The binding site on the peptidase S24/S26A/S26B/S26C domain-containing protein of Methyloversatilis poses a mixed chemical problem. Loops, strand segments and a short stretch of helix place hydrophobic side chains beside acidic and other polar groups. A binder has to cover the former while compensating the latter for the water it displaces. The binder here is a 118-residue nanobody. All structures and binding effects described are predicted by computation, and none has been measured.

Target sequence: MAAANITSTTSRTPTPALFEHFSDRATQITGRMPDGSMSPKIEEGDLLQIEPCDQIGTGGANYAFEFNGRQYVRSLMLGMGGEVVAYYADPVRGSDTIPASEAHKIQLIGRVVGVLQYRSVI

Starting nanobody: QVQLVESGGGLVQPGGSLRLSCAASGFTFVLTYMTWVRQAPGKGPEWIAVITNDGKTQRTDSTKGRFTISRDNAKNTLYLQMTSLKPEDTALYYCAKIFRHTREITYRGPGTQVTVSS

Structure prediction before any mutation:
């Protein structure tokens, strides 16, 4: 679901063409869960609603992001040394750490704010 | 609290060089697109250059390659290296963060004055 807000002044300044373009004014993005990393909370193929963001918050939210050309959905934490820790939903699977020297390669897509799952009714 | 504080401006002779700095705090700088903008007296704002979080840059043709944007993510600092300065470069220079998803400036600093004159 997208809501348009007209804040026109800076969008009329020439914007560099090399930036990725997800939306001009949309407040949400739709995507598919790329794998089982957040199972059973989010299953592969689930339809995700994503609020675009460029910050990692403190509340343990799930984020969609790109890193080294691949898309991920994980719970992210920014460490005190600038590292980014990406958690699986299953604590047995643990976490992956992106060191501070690599954090600039993260392209944050947004925070997952909704999951739509199909269930069989037959 | 988002905060951007520019420094390094001043009076410089034509042909000189300056390095502007922008100290950033209150947001995840390493994940954020940043830009420099200038505004000369009596003119509208002019975009100078932009840098992505992973270091890709684009700059306006009007400065003809004399200005280079860069960043130091470990120091949360954005830079503008200006060379071969001309009187028409006299302006207030400010840094700003861009929300890349809308390509809009979401916060700007108060700016630092650059004056190029004999």
């Amino acid at each position: 679901m997208a809501a348009a807000n007209i804040t026109s002044t800076t969008s009329r300044t020439p914007t560099p063409a090399l930036f990725e373009h997800f939306s001009d004014r949309a407040t949400q993005i739709t995507g598919r869960m790329p794998d089982g990393s957040m199972s059973p909370k989010i299953e592969e193929g689930d339809l995700l609603q994503i609020e675009p963001c460029d910050q990692i918050g403190t509340g343990g939210a799930n984020y969609a992001f790109e890193f080294n050309g691949r898309q991920y959905v994980r719970s992210l934490m920014l460490g005190m040394g600038g590292e980014v820790v990406a958690y699986y939903a299953d604590p047995v699977r643990g976490s992956d750490t992106i060191p501070a020297s690599e954090a600039h390669k993260i392209q944050l897509i947004g925070r997952v704010v909704g999951v739509l799952q199909y269930r069989s009714v037959i | 609290q988002v905060q951007l504080v520019e420094s390094g401006g001043g009076l410089v002779q034509p042909g000189g060089s300056l390095r502007l700095s922008c100290a950033a705090s209150g947001f995840t700088f390493v994940l954020t697109y940043m830009t420099w903008v200038r505004q000369a007296p009596g003119k509208g704002p002019e975009w100078i250059a932009v840098i992505t979080n992973d270091g890709k840059t684009q700059r306006t043709d009007s400065t003809k390659g004399r200005f280079t944007i860069s960043r130091d993510n470990a120091k949360n600092t954005l830079y503008l290296q200006m060379t071969s300065l001309k009187p028409e470069d006299t302006a207030l220079y400010y840094c700003a963060k861009i929300f890349r998803h809308t390509r809009e400036i979401t916060y700007r600093g108060p700016g630092t004055q650059v004056t190029v004159s004999s």

Residues are numbered sequentially along each chain, not by an antibody convention. Each mutant is built from, and compared with, the working design, meaning the best-ranked sequence up to that point.

## Mutant 1: H101I+T102N+I105T

H101I+T102N+I105T likely makes the nanobody a far looser binder than the starting design. In CDR3, His101 rests against target Pro52 and Ile109 and hydrogen-bonds to the backbone of Leu108 and Ile109, whereas binder Thr102 and Ile105 have no lasting contacts. The mutant cannot be placed reliably on the target. Losing the histidine is a plausible cause, but this combination does not separate the substitutions.

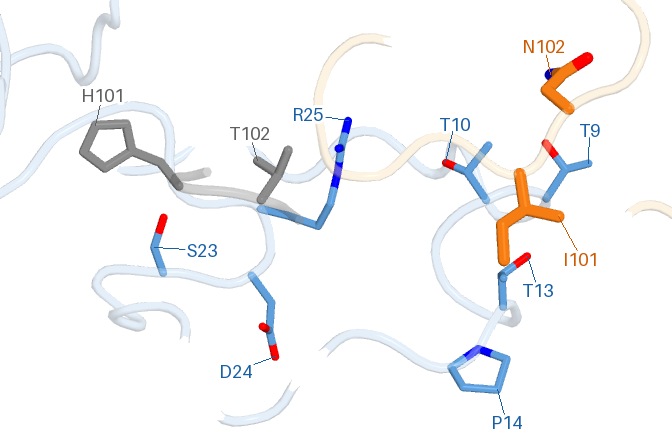
H101I and T102N, overlaid on the earlier pose near target Thr9, Pro14 and Asp24, with old side chains gray, new ones orange and target residues blue. In every panel, a dashed line is a polar contact in that particular model; the discussion ignores those that don't recur across predictions.

## Mutant 2: H101R

The H101R variant is predicted to associate far less readily than the working design. Replacing the histidine alone is enough to leave the binding geometry uncertain. Arginine can donate hydrogen bonds, but its length and charge may suit the space beside target Pro52 and Ile109 less well than a compact ring does.

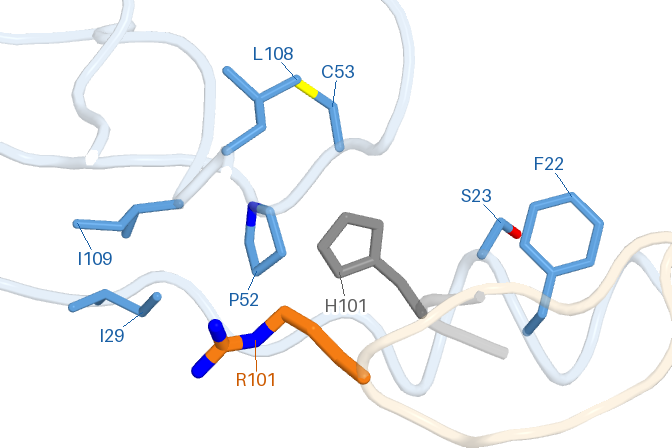
H101R with target Pro52, Cys53, Leu108 and Ile109.

## Mutant 3: R103Y

It seems from the prediction that the R103Y variant binds more strongly than the working design. Arg103 of CDR3 has no steady partner, whereas the tyrosine lies against target Pro14. The pose shifts, and binder His101 additionally reaches target Cys53. Aromatic rings stack well on proline, which may account for the gain. R103Y is carried forward.

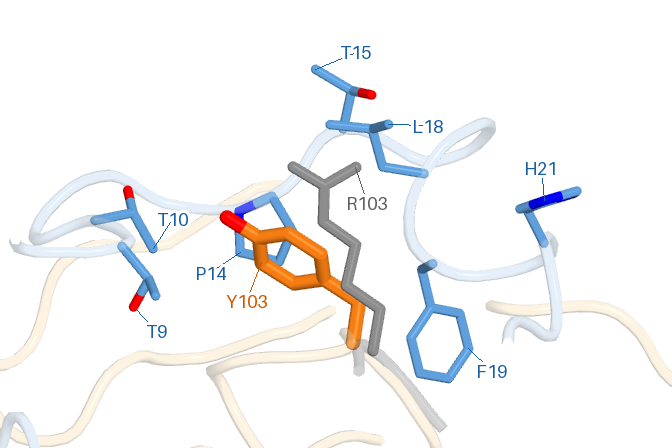
R103Y with target Pro14, Thr15, Leu18 and Phe19.

## Mutant 4: T102E

With T102E, the modelled nanobody appears to bind less tightly. In the working design, Thr102 of CDR3 touches target Ala26. Glutamate keeps that contact but brings a negative charge close to target Asp24. The repulsion probably outweighs new packing by binder Trp47, Ile98 and Ile105 against target Thr15, Pro16 and Leu18, respectively.

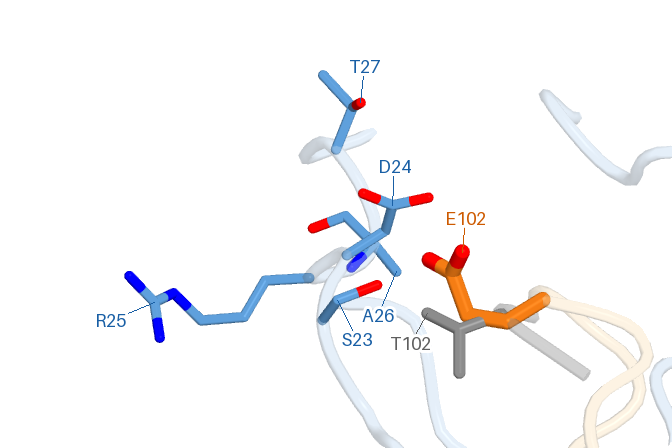
T102E with target Asp24, Arg25 and Ala26.

## Mutant 5: F27N

F27N is expected to make the nanobody a much looser binder. Phe27 of CDR1 only grazes target Gln55, and the asparagine meets target Leu78 in a shifted pose. Binder Lys97 gains a salt bridge to target Asp54, but binder Thr28 and Thr32 lose their hydrogen bonds to Gln55. The phenylalanine may therefore act indirectly, holding CDR1 in shape.

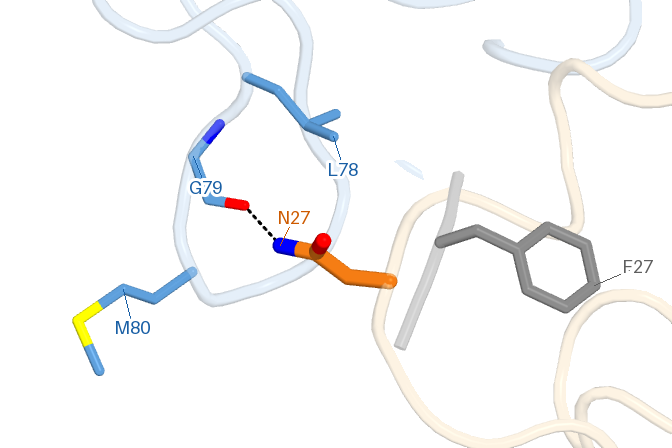
F27N near target Leu78, Gly79 and Met80, with the old binder overlaid on the new pose.

## Mutant 6: K56Q

The K56Q variant is computed to associate about as readily as the working design. Neither side chain at this CDR2 position engages the target steadily, consistent with the charge mattering little. Binder Trp47 and Gln58 pick up contacts with target Thr15 and Thr13 without evident benefit, and the substitution is not retained.

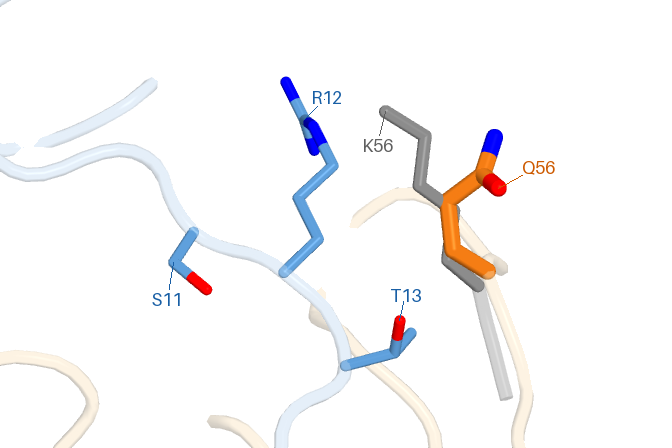
K56Q with target Ser11, Arg12 and Thr13.

## Mutant 7: F27K

The F27K variant seems, as modelled, to bind far less strongly than the working design. Like asparagine, lysine trades a glancing contact with target Gln55 for packing against Leu78, while the pose moves and binder Lys97 pairs with target Asp54. The binder's Thr28 backbone and Thr32 lose their hydrogen bonds to Gln55, and its His101 leaves target Cys53. Such similar results from different polar residues support a structural role for the phenylalanine.

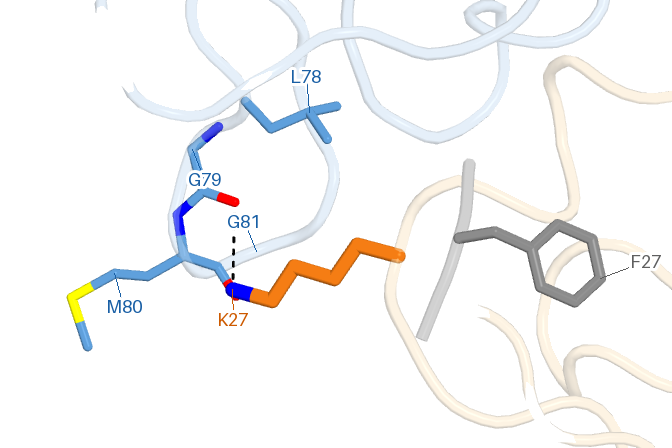
F27K near target Leu78, Met80 and Gly81, with the old binder overlaid on the new pose.

## Mutant 8: D54R

With D54R, the nanobody is predicted to bind about as tightly as before. Its own Asp54, in CDR2, contacts target His104 and hydrogen-bonds to Gln107, whereas arginine merely brushes target His104 and Lys105. As the pose adjusts, binder Leu31 gains contact with target Leu108, and binder His101 loses its bond to the target Ile109 backbone. These changes may offset one another. The aspartate stays.

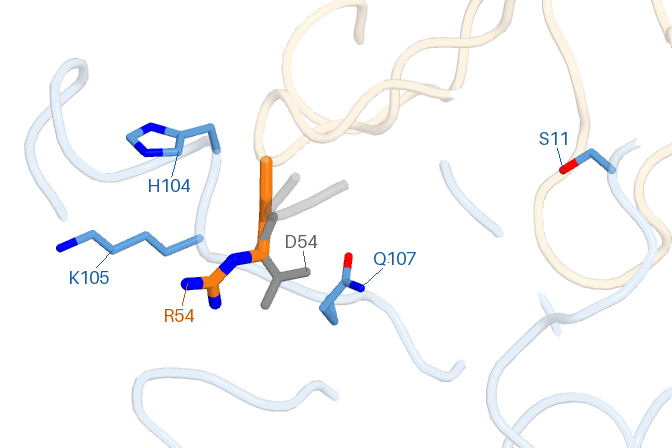
D54R with target His104, Lys105 and Gln107.

## Mutant 9: H101Y

H101Y likely yields a far looser binder in the model. In the working design, His101 hydrogen-bonds to target Thr9 and to the backbone of Cys53, Leu108 and Ile109. Tyrosine preserves packing against target Pro52 and Ile109 and adds Ile29, but the pose shifts and, of those bonds, only that to Ile109 survives. A new bond from binder Arg100 to target Gln107 does not compensate. The size and ring nitrogens of histidine appear to matter more than aromaticity.

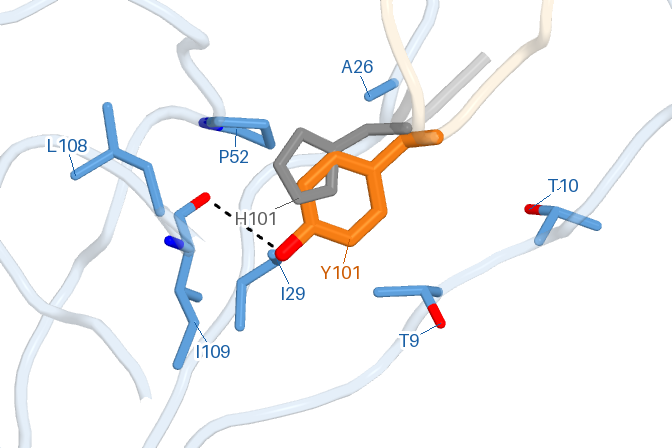
H101Y near target Ile29, Pro52 and Ile109, with the old binder overlaid on the new pose.

## Mutant 10: Y33E

The Y33E variant is expected to associate much less readily than the working design. Tyr33 of CDR1 only skims target Thr10 and Gln107, yet the mutant has no dependable bound arrangement. Such light contacts do not explain the size of the effect. The ring may support neighboring binder loops, or a carboxylate may be costly to bury here.

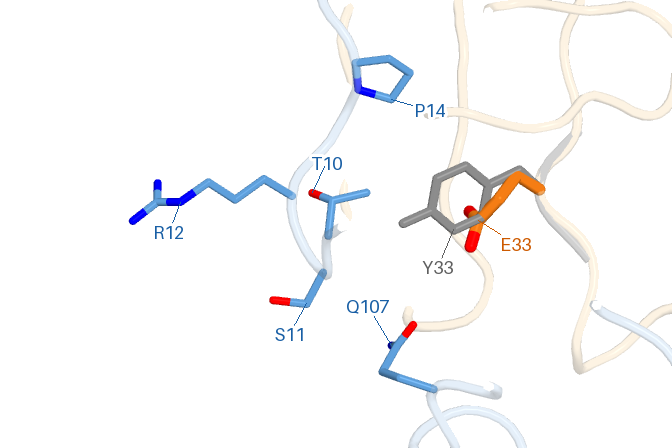
Y33E, overlaid on the earlier pose near target Thr10, Arg12 and Gln107.

## Mutant 11: Y103I

The prediction suggests that the Y103I variant binds less strongly than the working design. Isoleucine gives up the tyrosine's contact with target Pro14 and meets Phe19 and Phe22 instead. In the altered pose, binder Val50 also reaches Phe19, but binder Asn53 loses its hydrogen bond to target Gln107. Tyrosine outranks both isoleucine and arginine, pointing to a preference for a flat ring against the proline.

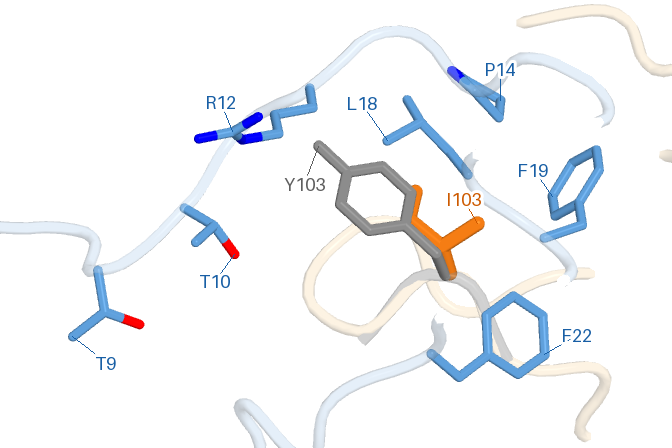
Y103I with target Pro14, Phe19 and Phe22.

## Mutant 12: N53D

With N53D, the nanobody is computed to bind far less tightly. Asn53 of CDR2 hydrogen-bonds to target Gln107 and to the backbone of His104 and Ile106, whereas the mutant adopts no well-defined pose. Aspartate has nearly the same shape but is charged and cannot donate hydrogen bonds, so it would probably leave the target's backbone carbonyls without a partner.

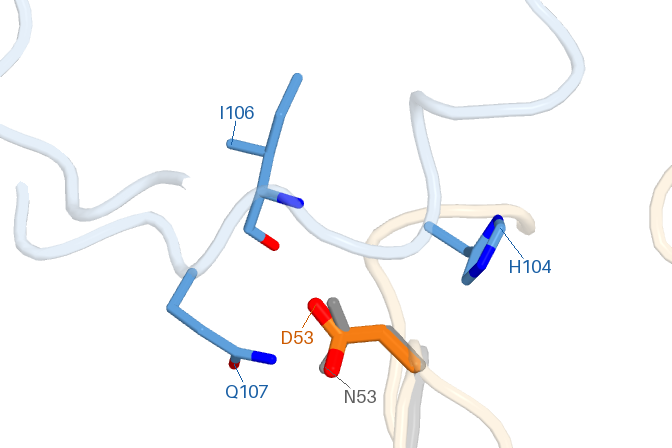
N53D, overlaid on the earlier pose near target His104, Ile106 and Gln107.

## Mutant 13: R100Y

R100Y is predicted to make the nanobody a much looser binder. Arg100 of CDR3 hydrogen-bonds to the backbone of target Leu108, and with tyrosine the complex is too uncertain for contacts to be assigned. A rigid ring may be unable to follow the path of the flexible arginine along this target strand.

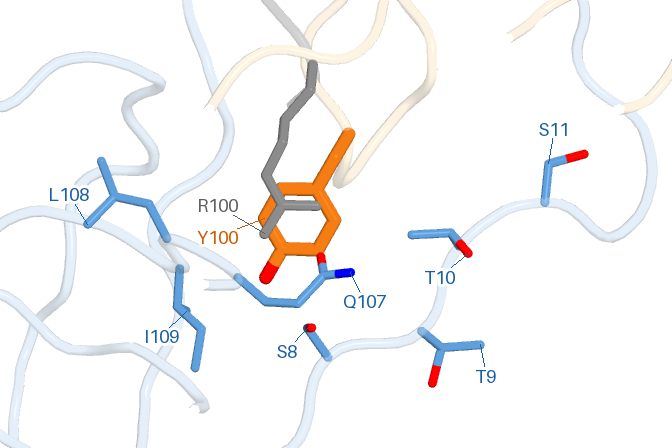
R100Y with target Gln107, Leu108 and Ile109.

## Mutant 14: F99Y

In the model, the F99Y variant associates less readily than the working design. Phe99 of CDR3 covers target Pro52, Cys53 and Asp54. Tyrosine retains the latter contacts but exchanges packing against Pro52 for a hydrogen bond to its backbone. The pose shifts, and binder Arg100 gains a bond to target Gln107. The added bonds may not repay the cost of desolvating and accommodating the hydroxyl.

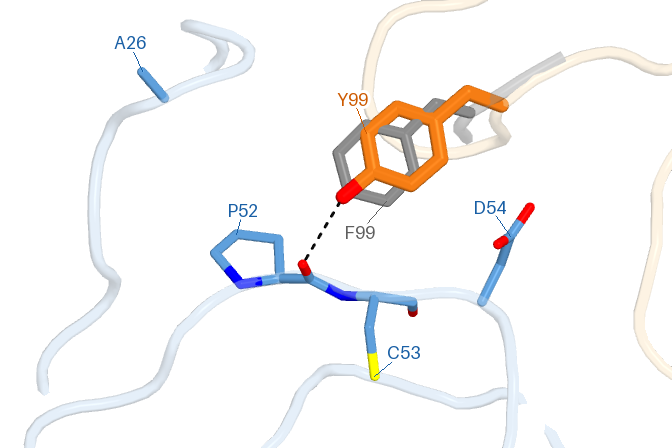
F99Y with target Pro52, Cys53 and Asp54.

## Mutant 15: T32S

It seems from the computation that the T32S variant binds more strongly than the working design. Thr32 of CDR1 hydrogen-bonds to target Gln55, whereas serine makes only marginal contact with target Asp54 and Gln55. Elsewhere, binder Thr28 gains a bond to the target Ile56 backbone, and framework Val37 and Trp47 meet target Leu18 and Thr15. The local contacts do not explain the gain, although removing a methyl group may let the nanobody settle better. T32S is carried forward alongside R103Y.

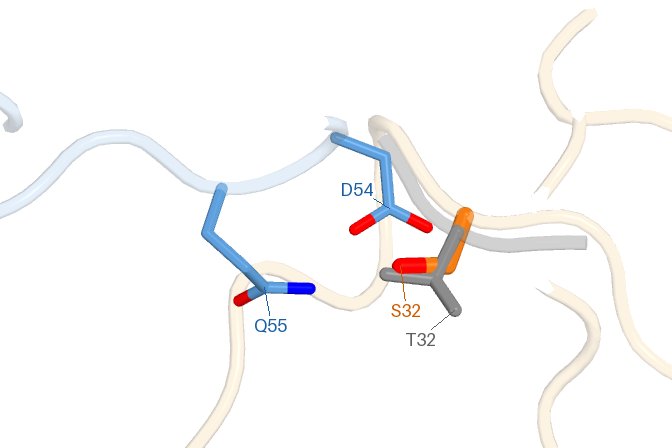
T32S with target Asp54 and Gln55.

## Mutant 16: L31F+T35E+N53R

With L31F+T35E+N53R, the modelled nanobody appears to bind far less tightly. Beforehand, binder Leu31 fits against target Ile56 and Ile106, binder Thr35 lightly touches target Pro16, and binder Asn53 bonds to target His104, Ile106 and Gln107. Afterward, no credible pose emerges. Crowding by phenylalanine, burial of glutamate and loss of the amide are all possible causes, and none is isolated.

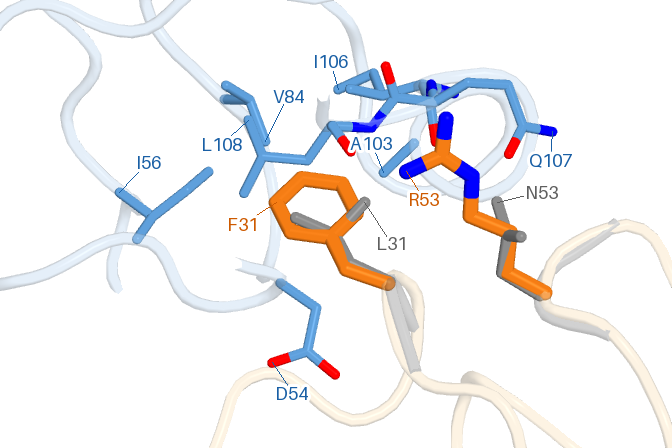
L31F and N53R, overlaid on the earlier pose near target Ile56, Ile106 and Gln107.

## Mutant 17: T28I+Q58E+E104K

T28I+Q58E+E104K is expected to make the nanobody a tighter binder. In CDR1, Ile28 gives up the threonine's side-chain hydrogen bonds to target Gln55 and Ile56, keeps its backbone bond to Gln55, and extends its packing from Gln55 to target Ile56 and Leu78. Binder Ser32 also gains a bond to Gln55. In CDR2, Glu58 scarcely reaches target Thr13, much like the glutamine it replaces.

In CDR3, Lys104 keeps the glutamate's contact with target Ala17 and adds a salt bridge to Glu20. Meanwhile, binder Arg108 loses its own salt bridge and packing with Glu20, and binder Thr106 leaves target Phe22. Broader hydrophobic contact and the new charge pairing could each contribute, but their effects cannot be separated. All three substitutions are retained.

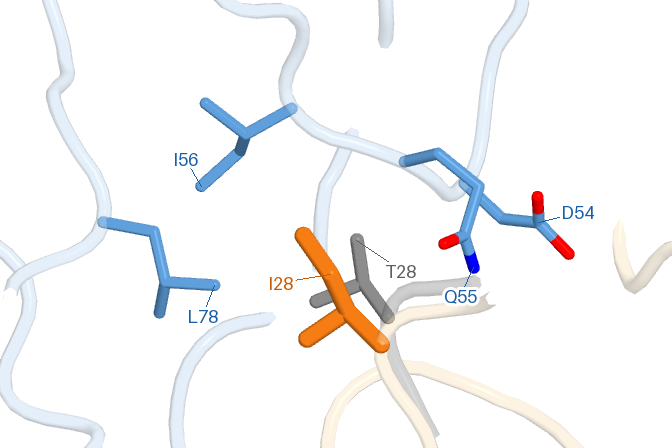
T28I with target Gln55, Ile56 and Leu78.

## The final design and what the target favors

The best-ranked design is mutant 17, which carries T28I+T32S+Q58E+R103Y+E104K relative to the start. It is predicted to bind far better than the starting nanobody, and its interface is modelled with confidence.

Final nanobody: QVQLVESGGGLVQPGGSLRLSCAASGFIFVLSYMTWVRQAPGKGPEWIAVITNDGKTERTDSTKGRFTISRDNAKNTLYLQMTSLKPEDTALYYCAKIFRHTYKITYRGPGTQVTVSS

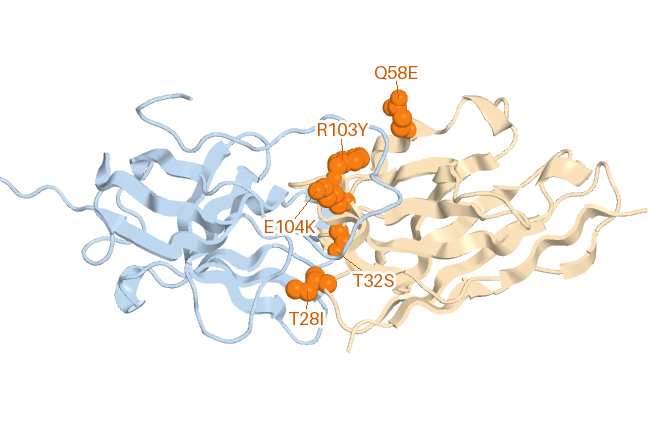
The whole final complex, with the target pale blue, the binder pale orange and side chains that differ from the start as orange spheres.

The predictions favor a binder that satisfies the target's backbone with closely fitted polar residues. Binder Asn53, Arg100 and His101 do this along target residues 104 to 109, and every replacement tried at these positions fares much worse. Nonpolar packing surrounds them, with binder Phe99 on target Pro52 and Cys53, binder Tyr103 on target Pro14, and binder Ile28 and Leu31 on the patch formed by target Ile56, Leu78 and Ile106. Framework Val37, Pro45 and Trp47 cover target Leu18, Phe19 and Pro16.

In CDR1, the predictions favor serine over threonine at position 32 and the retention of aromatic Phe27 and Tyr33, however little these rings touch the target. The preferred design meets target Asp54 and Glu20 with its own Lys97 and Lys104, while binder positions 54 and 56 tolerate the charge changes tried. The features to avoid on the binder are acidic residues at 33, 53 and 102, polar replacements at 27, larger side chains at 101, an added hydroxyl at 99 and isoleucine in place of the ring at 103.